# A nanobody against a DUF721 domain-containing protein from the Patescibacteria group

Target, DUF721 domain-containing protein: MQSISFFLDRFKKFSRPDIQIRESVSKAIKSEIGADVPEKDISVKEGVVYIKTHNSILKNELFLKKKNILDTIQNVCGIKNIRDIK

Starting design, a nanobody: QVQLVESGGGVVQTGDSLMLSCTVSGHSLSTYHLGWFRQTPRKQREFVAAIVGTYGMEIYGNSVKGRFTVSRDNAKNMVYLRMNSLKPEDTAVYFCAVIRRGFRSIYDEDNVEYWGQGTQVTVSS

The predicted pose of the binder on its target:
Amino acid sequence: MQSISFFLDRFKKFSRPDIQIRESVSKAIKSEIGADVPEKDISVKEGVVYIKTHNSILKNELFLKKKNILDTIQNVCGIKNIRDIK
Amino acid sequence: QVQLVESGGGVVQTGDSLMLSCTVSGHSLSTYHLGWFRQTPRKQREFVAAIVGTYGMEIYGNSVKGRFTVSRDNAKNMVYLRMNSLKPEDTAVYFCAVIRRGFRSIYDEDNVEYWGQGTQVTVSS
Repeated sequence: MQSISFFLDRFKKFSRPDIQIRESVSKAIKSEIGADVPEKDISVKEGVVYIKTHNSILKNELFLKKKNILDTIQNVCGIKNIRDIK
Repeated sequence: QVQLVESGGGVVQTGDSLMLSCTVSGHSLSTYHLGWFRQTPRKQREFVAAIVGTYGMEIYGNSVKGRFTVSRDNAKNMVYLRMNSLKPEDTAVYFCAVIRRGFRSIYDEDNVEYWGQGTQVTVSS
């Protein structure tokens, strides 16, 4: 017998799966560099995360902390198919 | 050299609250996560909670989510575990842990680089 959780999971697939990944990416960035990057500024294509920002301090922090952010996305948030952040 | 010292364990009643503390001494921990595991007799150590990253994302095991809170005081090099609504099944030895990045899932005890000595928590009916 399928649970309500299983039913809700099917509904989420109609809501664009990339939204779920972007939420995890936003949380990983906040945990590693303390920056609040809105989901609207995050896109994911072919395993690569793109951060849209004109903030040079944020760009520098993303570069310096890339390995830690990727580790958190992959091993804490469980999103194993992300391989880079640009 | 990294050393971990837990305190705050004891015997409490079902429904009580208890706070565990862990002093982490040594060099910078920016390359690690900090957390808590627990062990009952004849079972593998179970992940309880962790604080991830420099700015602290809280991660909880399913059995403690909503009841336990993990926190950190970086100035004092301390990690805390506040345990509310305690149940007999929470009875265990609780271990503070320094958890490696980039190895396996954070839930996996094989990621733990350094363990504390453990502190006993016993929850009576």

Nothing here is measured in a laboratory: the structures are computed, and each effect is called from how a structure prediction model rates the interface. Residues are numbered sequentially along each chain, not by an antibody scheme.

## The Tyr55 stretch of CDR2

The first mutant carries Gly53Thr + Tyr55Leu, and the starting design serves as the best design so far. The double variant is predicted to bind the target much worse. In the starting design, the backbone of the binder's Tyr55 hydrogen-bonds with the backbone of the target's Ser31, while its ring lies against the target's Ser31, Glu32, Ile33 and Gly34. Gly53 only grazes Ser31 and Glu32. The model finds no reliable placement for the mutant, so its new contacts cannot be read. Leucine lacks the aromatic ring and hydroxyl of tyrosine, which may matter here, but the share of Gly53Thr is unknown.

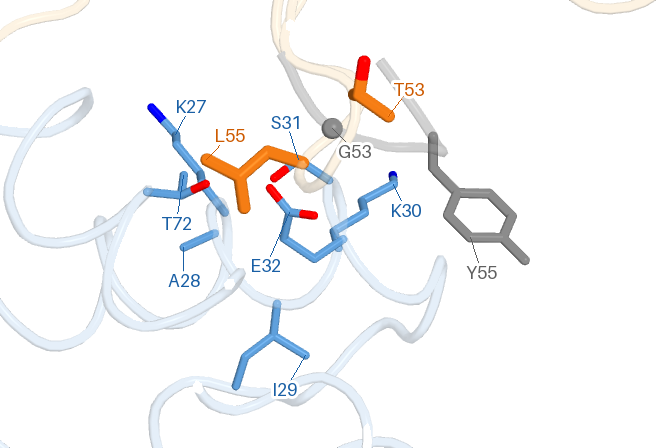
Close-up of Tyr55Leu and Gly53Thr laid onto the earlier design's pose, with the old side chains in gray, the new ones in orange and target residues including Ser31, Glu32 and Lys27 in blue. Here and below, any dashes link polar atoms that lie close in one sampled model; a bond that most other predictions lack is treated as absent in the text.

The next mutant, Tyr55Lys + Ile59Phe, applied to this binder, is predicted to yield a looser binder of the target. Lys55 keeps the backbone hydrogen bond with the target's Ser31 but touches only Ile33 and Gly34 with its side chain, giving up Ser31 and Glu32. Phe59 still covers the target's Val76, as Ile59 does, and adds Lys27; the binder's Met57 also gains Ser31. These additions do not make up the loss, perhaps because a flexible charged chain replaces a flat ring at position 55.

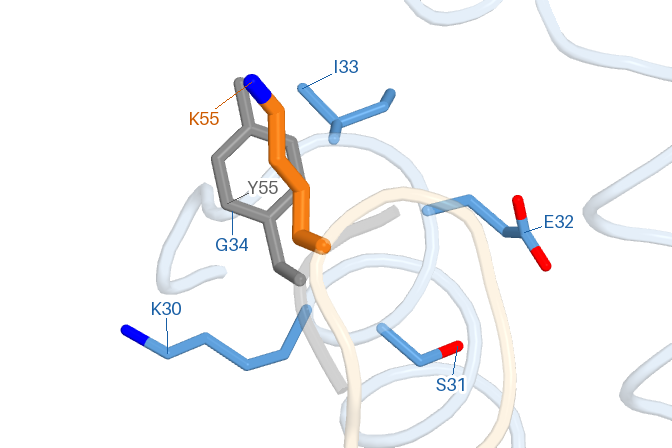
Close-up of Tyr55Lys, with the target's Lys30, Ser31, Glu32, Ile33 and Gly34 drawn.

Tyr55Met + Gly56Leu comes next, again on the starting design. By prediction, this variant should bind the target less tightly than the best design so far. Gly56 makes only slight contact with the target's Ser31, so Tyr55 is the larger contact at stake. The mutant's pose is too uncertain to show what either new side chain does. Methionine is greasy and flexible but not aromatic, which may suit this patch less well; the leucine could equally contribute.

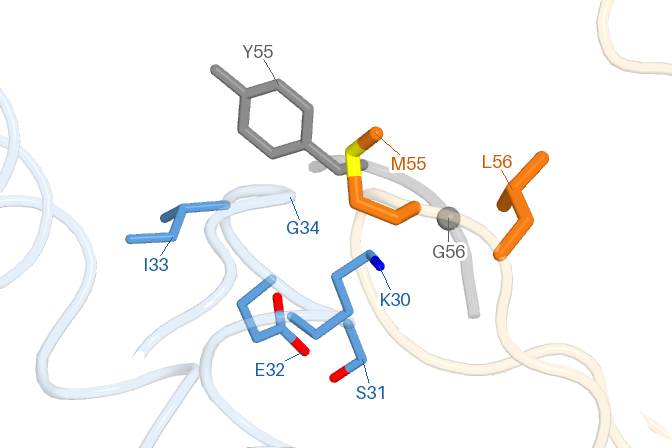
Close-up of Tyr55Met and Gly56Leu, with the target's Lys30, Ser31, Glu32, Ile33 and Gly34 drawn.

## The start of CDR3 and the edge of CDR1

Gly102Asp is a single replacement in CDR3. It is likely, relative to the best design so far, strongly detrimental to binding the target. Gly102 has no side chain to offer, but its backbone hydrogen-bonds to the target's Asp71. The mutant has no dependable pose. A plausible reason is charge: the replacement puts a second negative group beside Asp71.

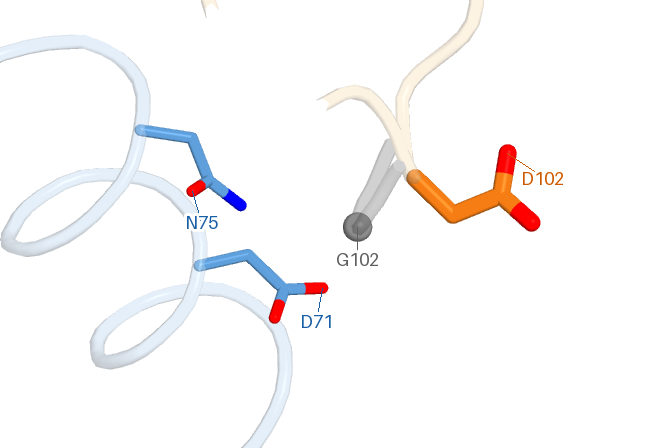
Close-up of Gly102Asp, with the target's Asp71 and Asn75 drawn.

Tyr55Arg + Arg101Tyr changes both loops at once. Within the binder, this pair is predicted to decrease affinity for the target by a large margin. It removes the Tyr55 ring from the Ser31 to Gly34 stretch and also removes Arg101, which forms a salt bridge with the target's Glu32 and lies against Asn68. No trustworthy pose emerges. Tyrosine cannot replace the positive charge that pairs with Glu32, a likely part of the loss, though the two replacements cannot be separated.

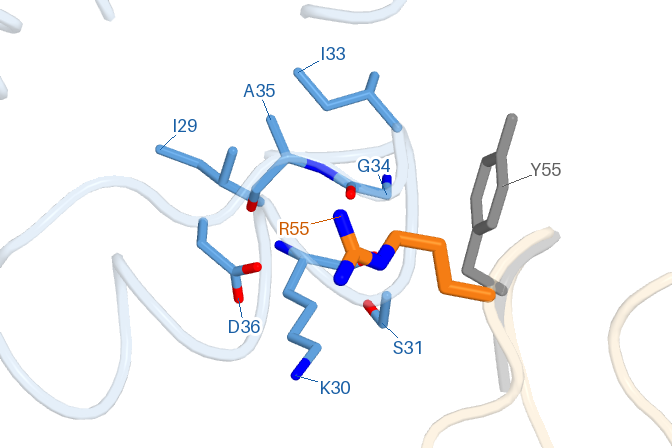
Close-up of Tyr55Arg laid onto the earlier design's pose, with target residues including Ser31, Ile33 and Gly34 drawn.

Ser30Gly, in CDR1, follows. This variant is predicted to bind the target about as well as the best design so far, with no gain and no loss, so it is not carried forward. Ser30 has only a glancing contact with the target's Asn68, and Gly30 has no lasting one. Removing so small a side chain from the margin probably costs little.

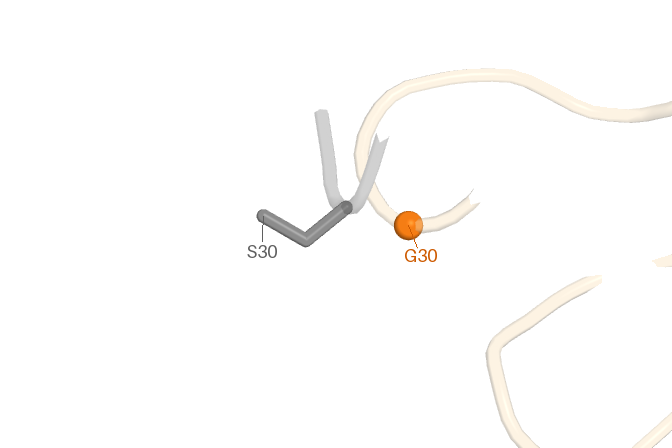
Close-up of Ser30Gly, with no target residue close enough to be drawn.

Gly102His, applied to this binder, is predicted to yield a binder of the target equivalent to the best design so far, which therefore stays unchanged. His102 keeps the backbone hydrogen bond to the target's Asp71, lies against Lys67 and Asp71, and adds a hydrogen bond to Asn68. Elsewhere, the binder's His33 gains a hydrogen bond to Asp71. The contacts do not explain why these additions bring no predicted benefit.

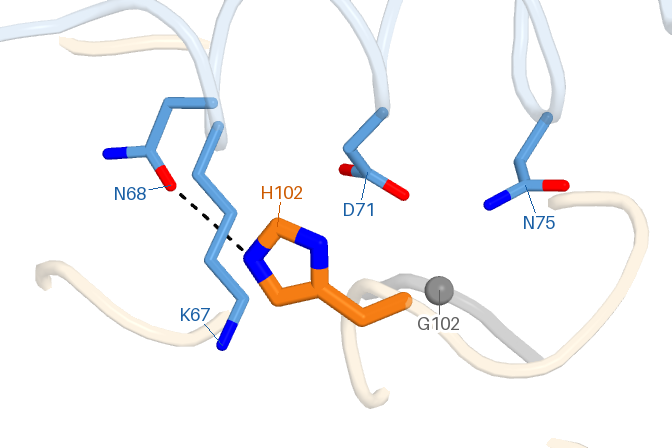
Close-up of Gly102His with the old binder laid onto the new pose, and the target's Lys67, Asn68, Asp71 and Asn75 drawn.

## CDR2 and CDR3 around the target's Val76

Met57Trp is a single replacement in CDR2. The variant should, by prediction, bind the target more tightly than the best design so far, and it becomes the new one. Met57 rests on the target's Lys27 and Val76. Trp57 keeps both and extends to Ser31, Thr72 and Cys77. The broader aromatic surface probably accounts for the gain, since nothing else is changed.

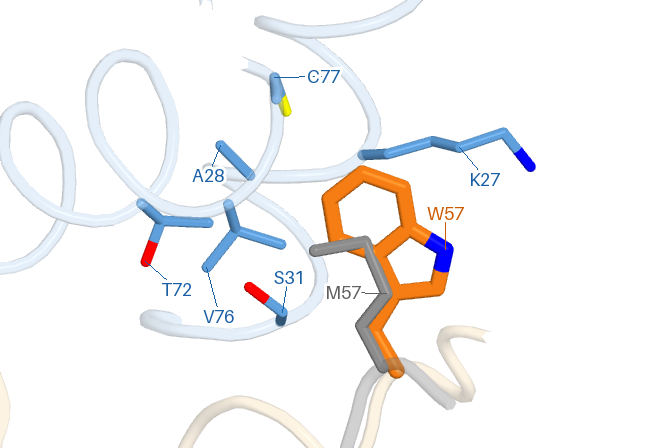
Close-up of Met57Trp, with the target's Lys27, Ala28, Ser31, Thr72, Val76 and Cys77 drawn.

Val52Thr + Arg104His is built on the Trp57 design. The pair is likely, relative to that design, strongly detrimental to binding the target. Val52 sits against the target's Val76, while Arg104 only brushes Asn75. The mutant's placement is unreliable. Threonine is more polar than valine and may suit the greasy Val76 less well, but a contribution from His104 cannot be excluded.

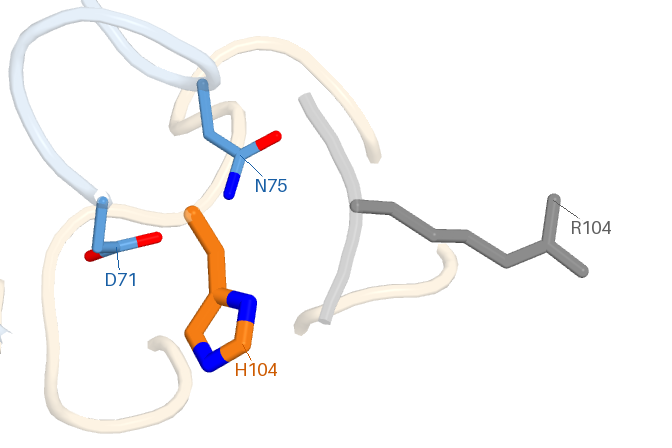
Close-up of Arg104His laid onto the earlier design's pose, with the target's Asp71 and Asn75 drawn.

Gly102Tyr + Tyr107Arg changes two CDR3 positions. Within the binder, the pair is predicted to increase affinity for the target, and it is carried forward. Tyr102 keeps the backbone hydrogen bond to the target's Asp71, covers Lys67, Asn68 and Asp71, and hydrogen-bonds to Asn68. Tyr107 makes slight contact with Val76; Arg107 makes no steady contact. Around them, the side chain of the binder's Arg101 gains a hydrogen bond to the backbone of Asn68, Ser30 gains a backbone one to Asn68, and Val52 reaches Thr72, while Trp57 lets go of Ser31. The new aromatic surface at 102 is a reasonable explanation, but the pair is not tested apart.

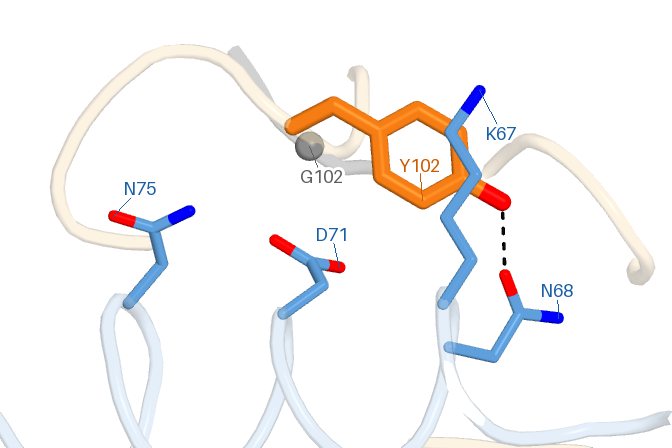
Close-up of Gly102Tyr, with the target's Lys67, Asn68, Asp71 and Asn75 drawn.

Ser105Ala + Ile106Gly comes next. This double variant is predicted to bind the target much worse. Ile106 shares a backbone hydrogen bond with the target's Asn75 and covers Val76; Ser105 only skims Asn75 and Lys80. The new pose cannot be trusted. Glycine leaves no side chain to cover Val76, which may weigh more than the small change at 105, though that remains an inference.

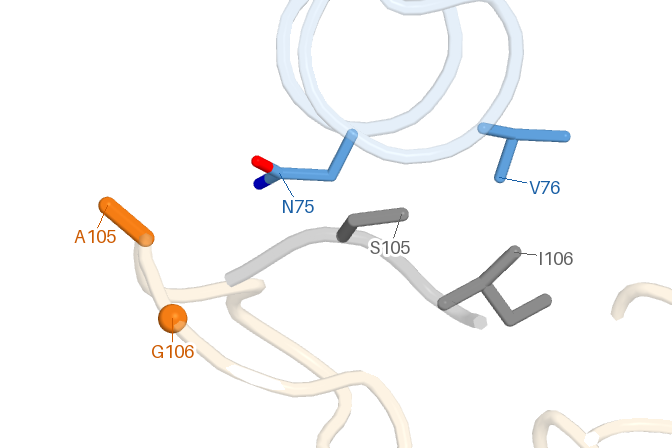
Close-up of Ile106Gly and Ser105Ala laid onto the earlier design's pose, with the target's Asn75 and Val76 drawn.

Trp57Asn + Tyr102Asn, applied to this binder, is predicted to yield a far looser binder of the target. Before the change, Trp57 covers the target's Lys27, Thr72, Val76 and Cys77, and Tyr102 covers Lys67, Asn68 and Asp71. The model no longer settles on a clear pose. Two large aromatic side chains give way to small polar ones, a likely reason for the loss, but its division between the positions is unknown.

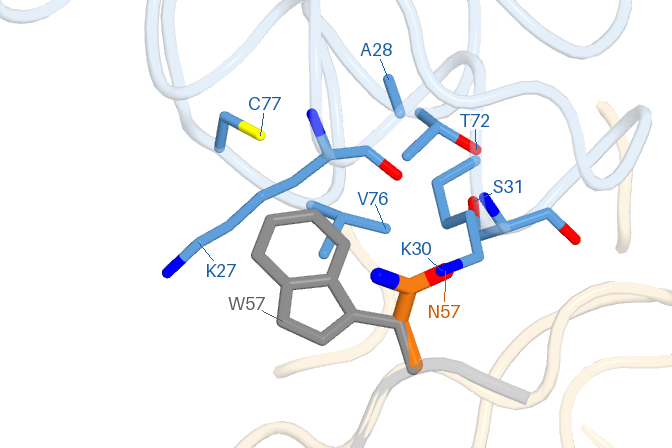
Close-up of Trp57Asn laid onto the earlier design's pose, with target residues including Lys27, Ser31, Thr72, Val76 and Cys77 drawn.

## The far end of CDR3

Glu109Pro + Asp110Asn lies away from the target. The variant should, by prediction, bind the target more tightly than the best design so far, and it replaces it. None of the four side chains, old or new, holds a steady target contact. Elsewhere, the binder's Trp57 regains the target's Ser31 and the side chain of Arg107 hydrogen-bonds to the backbone of Val76, while Ser30 loses its hydrogen bond to Asn68 and Val52 loses Thr72. The contacts do not explain the gain directly; proline restricts the backbone, so an effect on loop shape is possible.

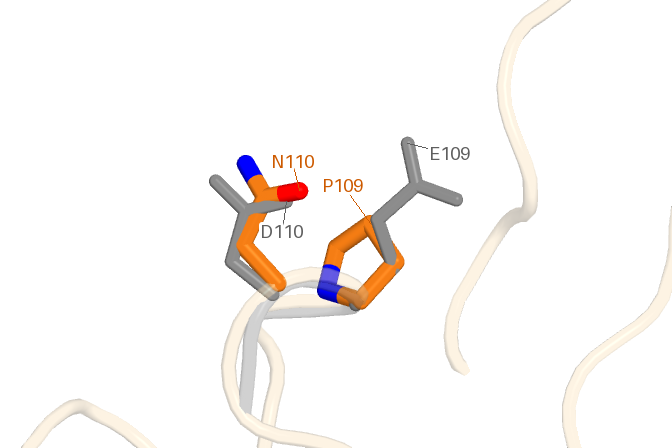
Close-up of Glu109Pro and Asp110Asn, with no target residue close enough to be drawn.

## Arg101 and its neighbors

Gly53Leu + Arg101His is likely, relative to the best design so far, strongly detrimental to binding the target. Arg101 now has salt bridges with the target's Glu32 and Asp71, and hydrogen bonds to Thr72 and the backbone of Asn68. Gly53 merely grazes Ser31 and Glu32. The mutant lacks a credible pose. Histidine is shorter and often uncharged, so it probably cannot replace arginine's network, but Leu53 may also do harm.

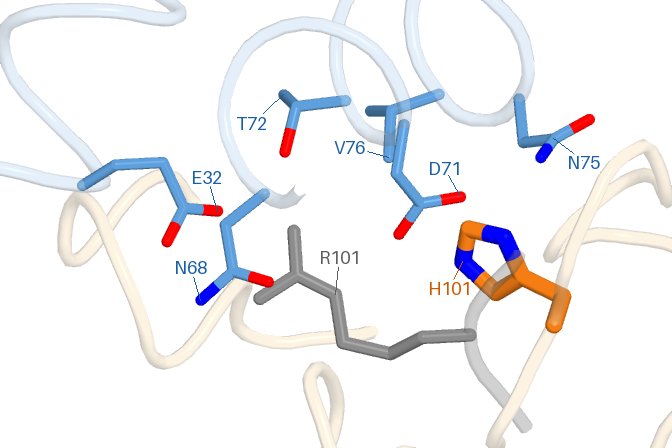
Close-up of Arg101His laid onto the earlier design's pose, with target residues including Glu32, Asn68, Asp71 and Thr72 drawn.

Tyr102Arg + Phe103Tyr follows. Within the binder, this pair is predicted to decrease affinity for the target. Arg102 keeps the hydrogen bond to the target's Asn68, the backbone one to Asp71, and contact with Lys67 and Asp71, but no longer lies against Asn68. Position 103 only skims Asn75 before and after. His33 gains a hydrogen bond to Asp71, while Arg107 loses its bond to the backbone of Val76. Exchanging an aromatic ring for a positive charge near the target's Lys67 may be unfavorable.

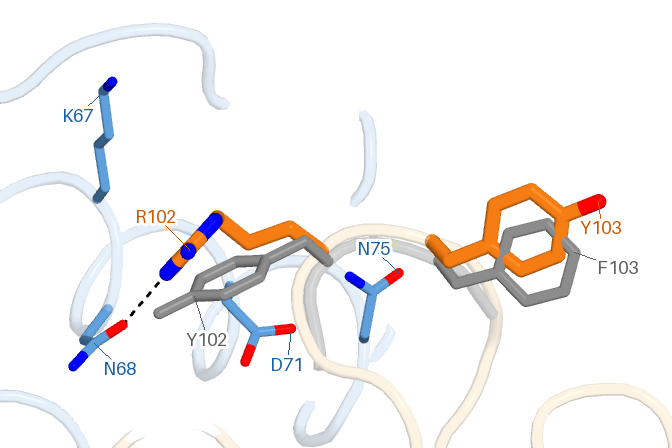
Close-up of Tyr102Arg and Phe103Tyr, with the target's Lys67, Asn68, Asp71 and Asn75 drawn.

Ile59Phe + Arg101Lys is the next mutant. The variant is predicted to bind the target much worse, so the best design so far stands. Phe59 still covers the target's Val76, but Lys101 keeps only contact with Asp71, without arginine's salt bridges or hydrogen bonds. His33 gains a hydrogen bond to Asp71; Trp57 exchanges Val76 for Ala28, and Arg107 loses its bond to the backbone of Val76. Positive charge alone seems insufficient at 101, although Phe59 may add to the loss.

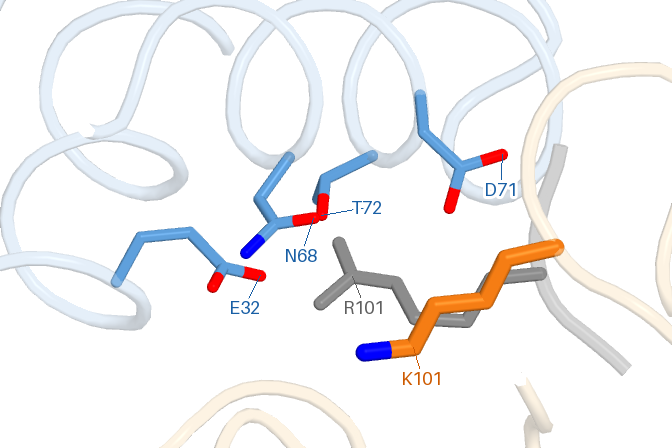
Close-up of Arg101Lys, with the target's Glu32, Asn68, Asp71 and Thr72 drawn.

## The complete complex

The overall best design is the one carrying Met57Trp, Gly102Tyr, Tyr107Arg, Glu109Pro and Asp110Asn. It is predicted to bind far better than the starting design, with moderate confidence in its modelled interface.

Final design: QVQLVESGGGVVQTGDSLMLSCTVSGHSLSTYHLGWFRQTPRKQREFVAAIVGTYGWEIYGNSVKGRFTVSRDNAKNMVYLRMNSLKPEDTAVYFCAVIRRYFRSIRDPNNVEYWGQGTQVTVSS

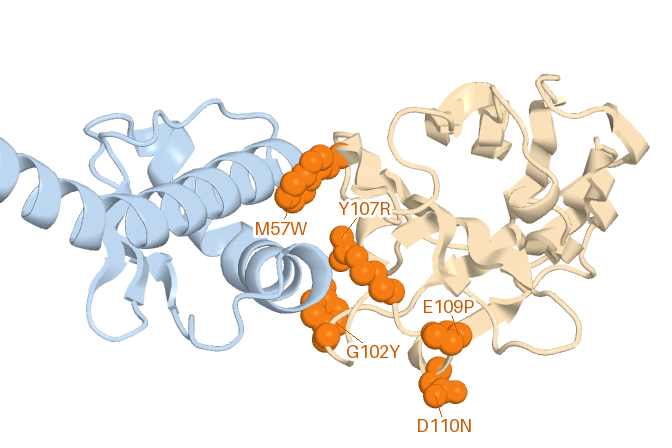
The whole final complex, with the target in pale blue, the binder in pale orange and the side chains that differ from the start as orange spheres.

## What this target wants from a binder

The predictions favor an aromatic CDR2 surface. Tyr55 suits the target's Ser31 to Gly34 stretch; leucine, lysine, methionine and arginine all fare worse there, though always alongside another replacement. At 57, tryptophan is favored over methionine on its own evidence, spreading over Lys27, Ser31, Thr72, Val76 and Cys77.

Around the target's Val76, greasy side chains appear to suit binder positions 52, 59 and 106. The support is indirect, because Val52Thr, Ile59Phe and Ile106Gly are tried only in pairs. Gly53 also looks worth keeping, with the same doubt.

In CDR3, the predictions favor arginine at 101, facing the target's Glu32 and Asp71; tyrosine, histidine and lysine all appear in losing pairs. At 102, tyrosine is the favored choice beside Lys67, Asn68 and Asp71, although its gain arrives together with Tyr107Arg. Histidine there is neutral relative to glycine, whereas aspartate is the clearest thing to avoid, being strongly unfavorable by itself next to Asp71.

Ser30 tolerates glycine. The predicted benefit of Pro109 and Asn110 suggests that residues without target contacts can also matter, but the reason remains open.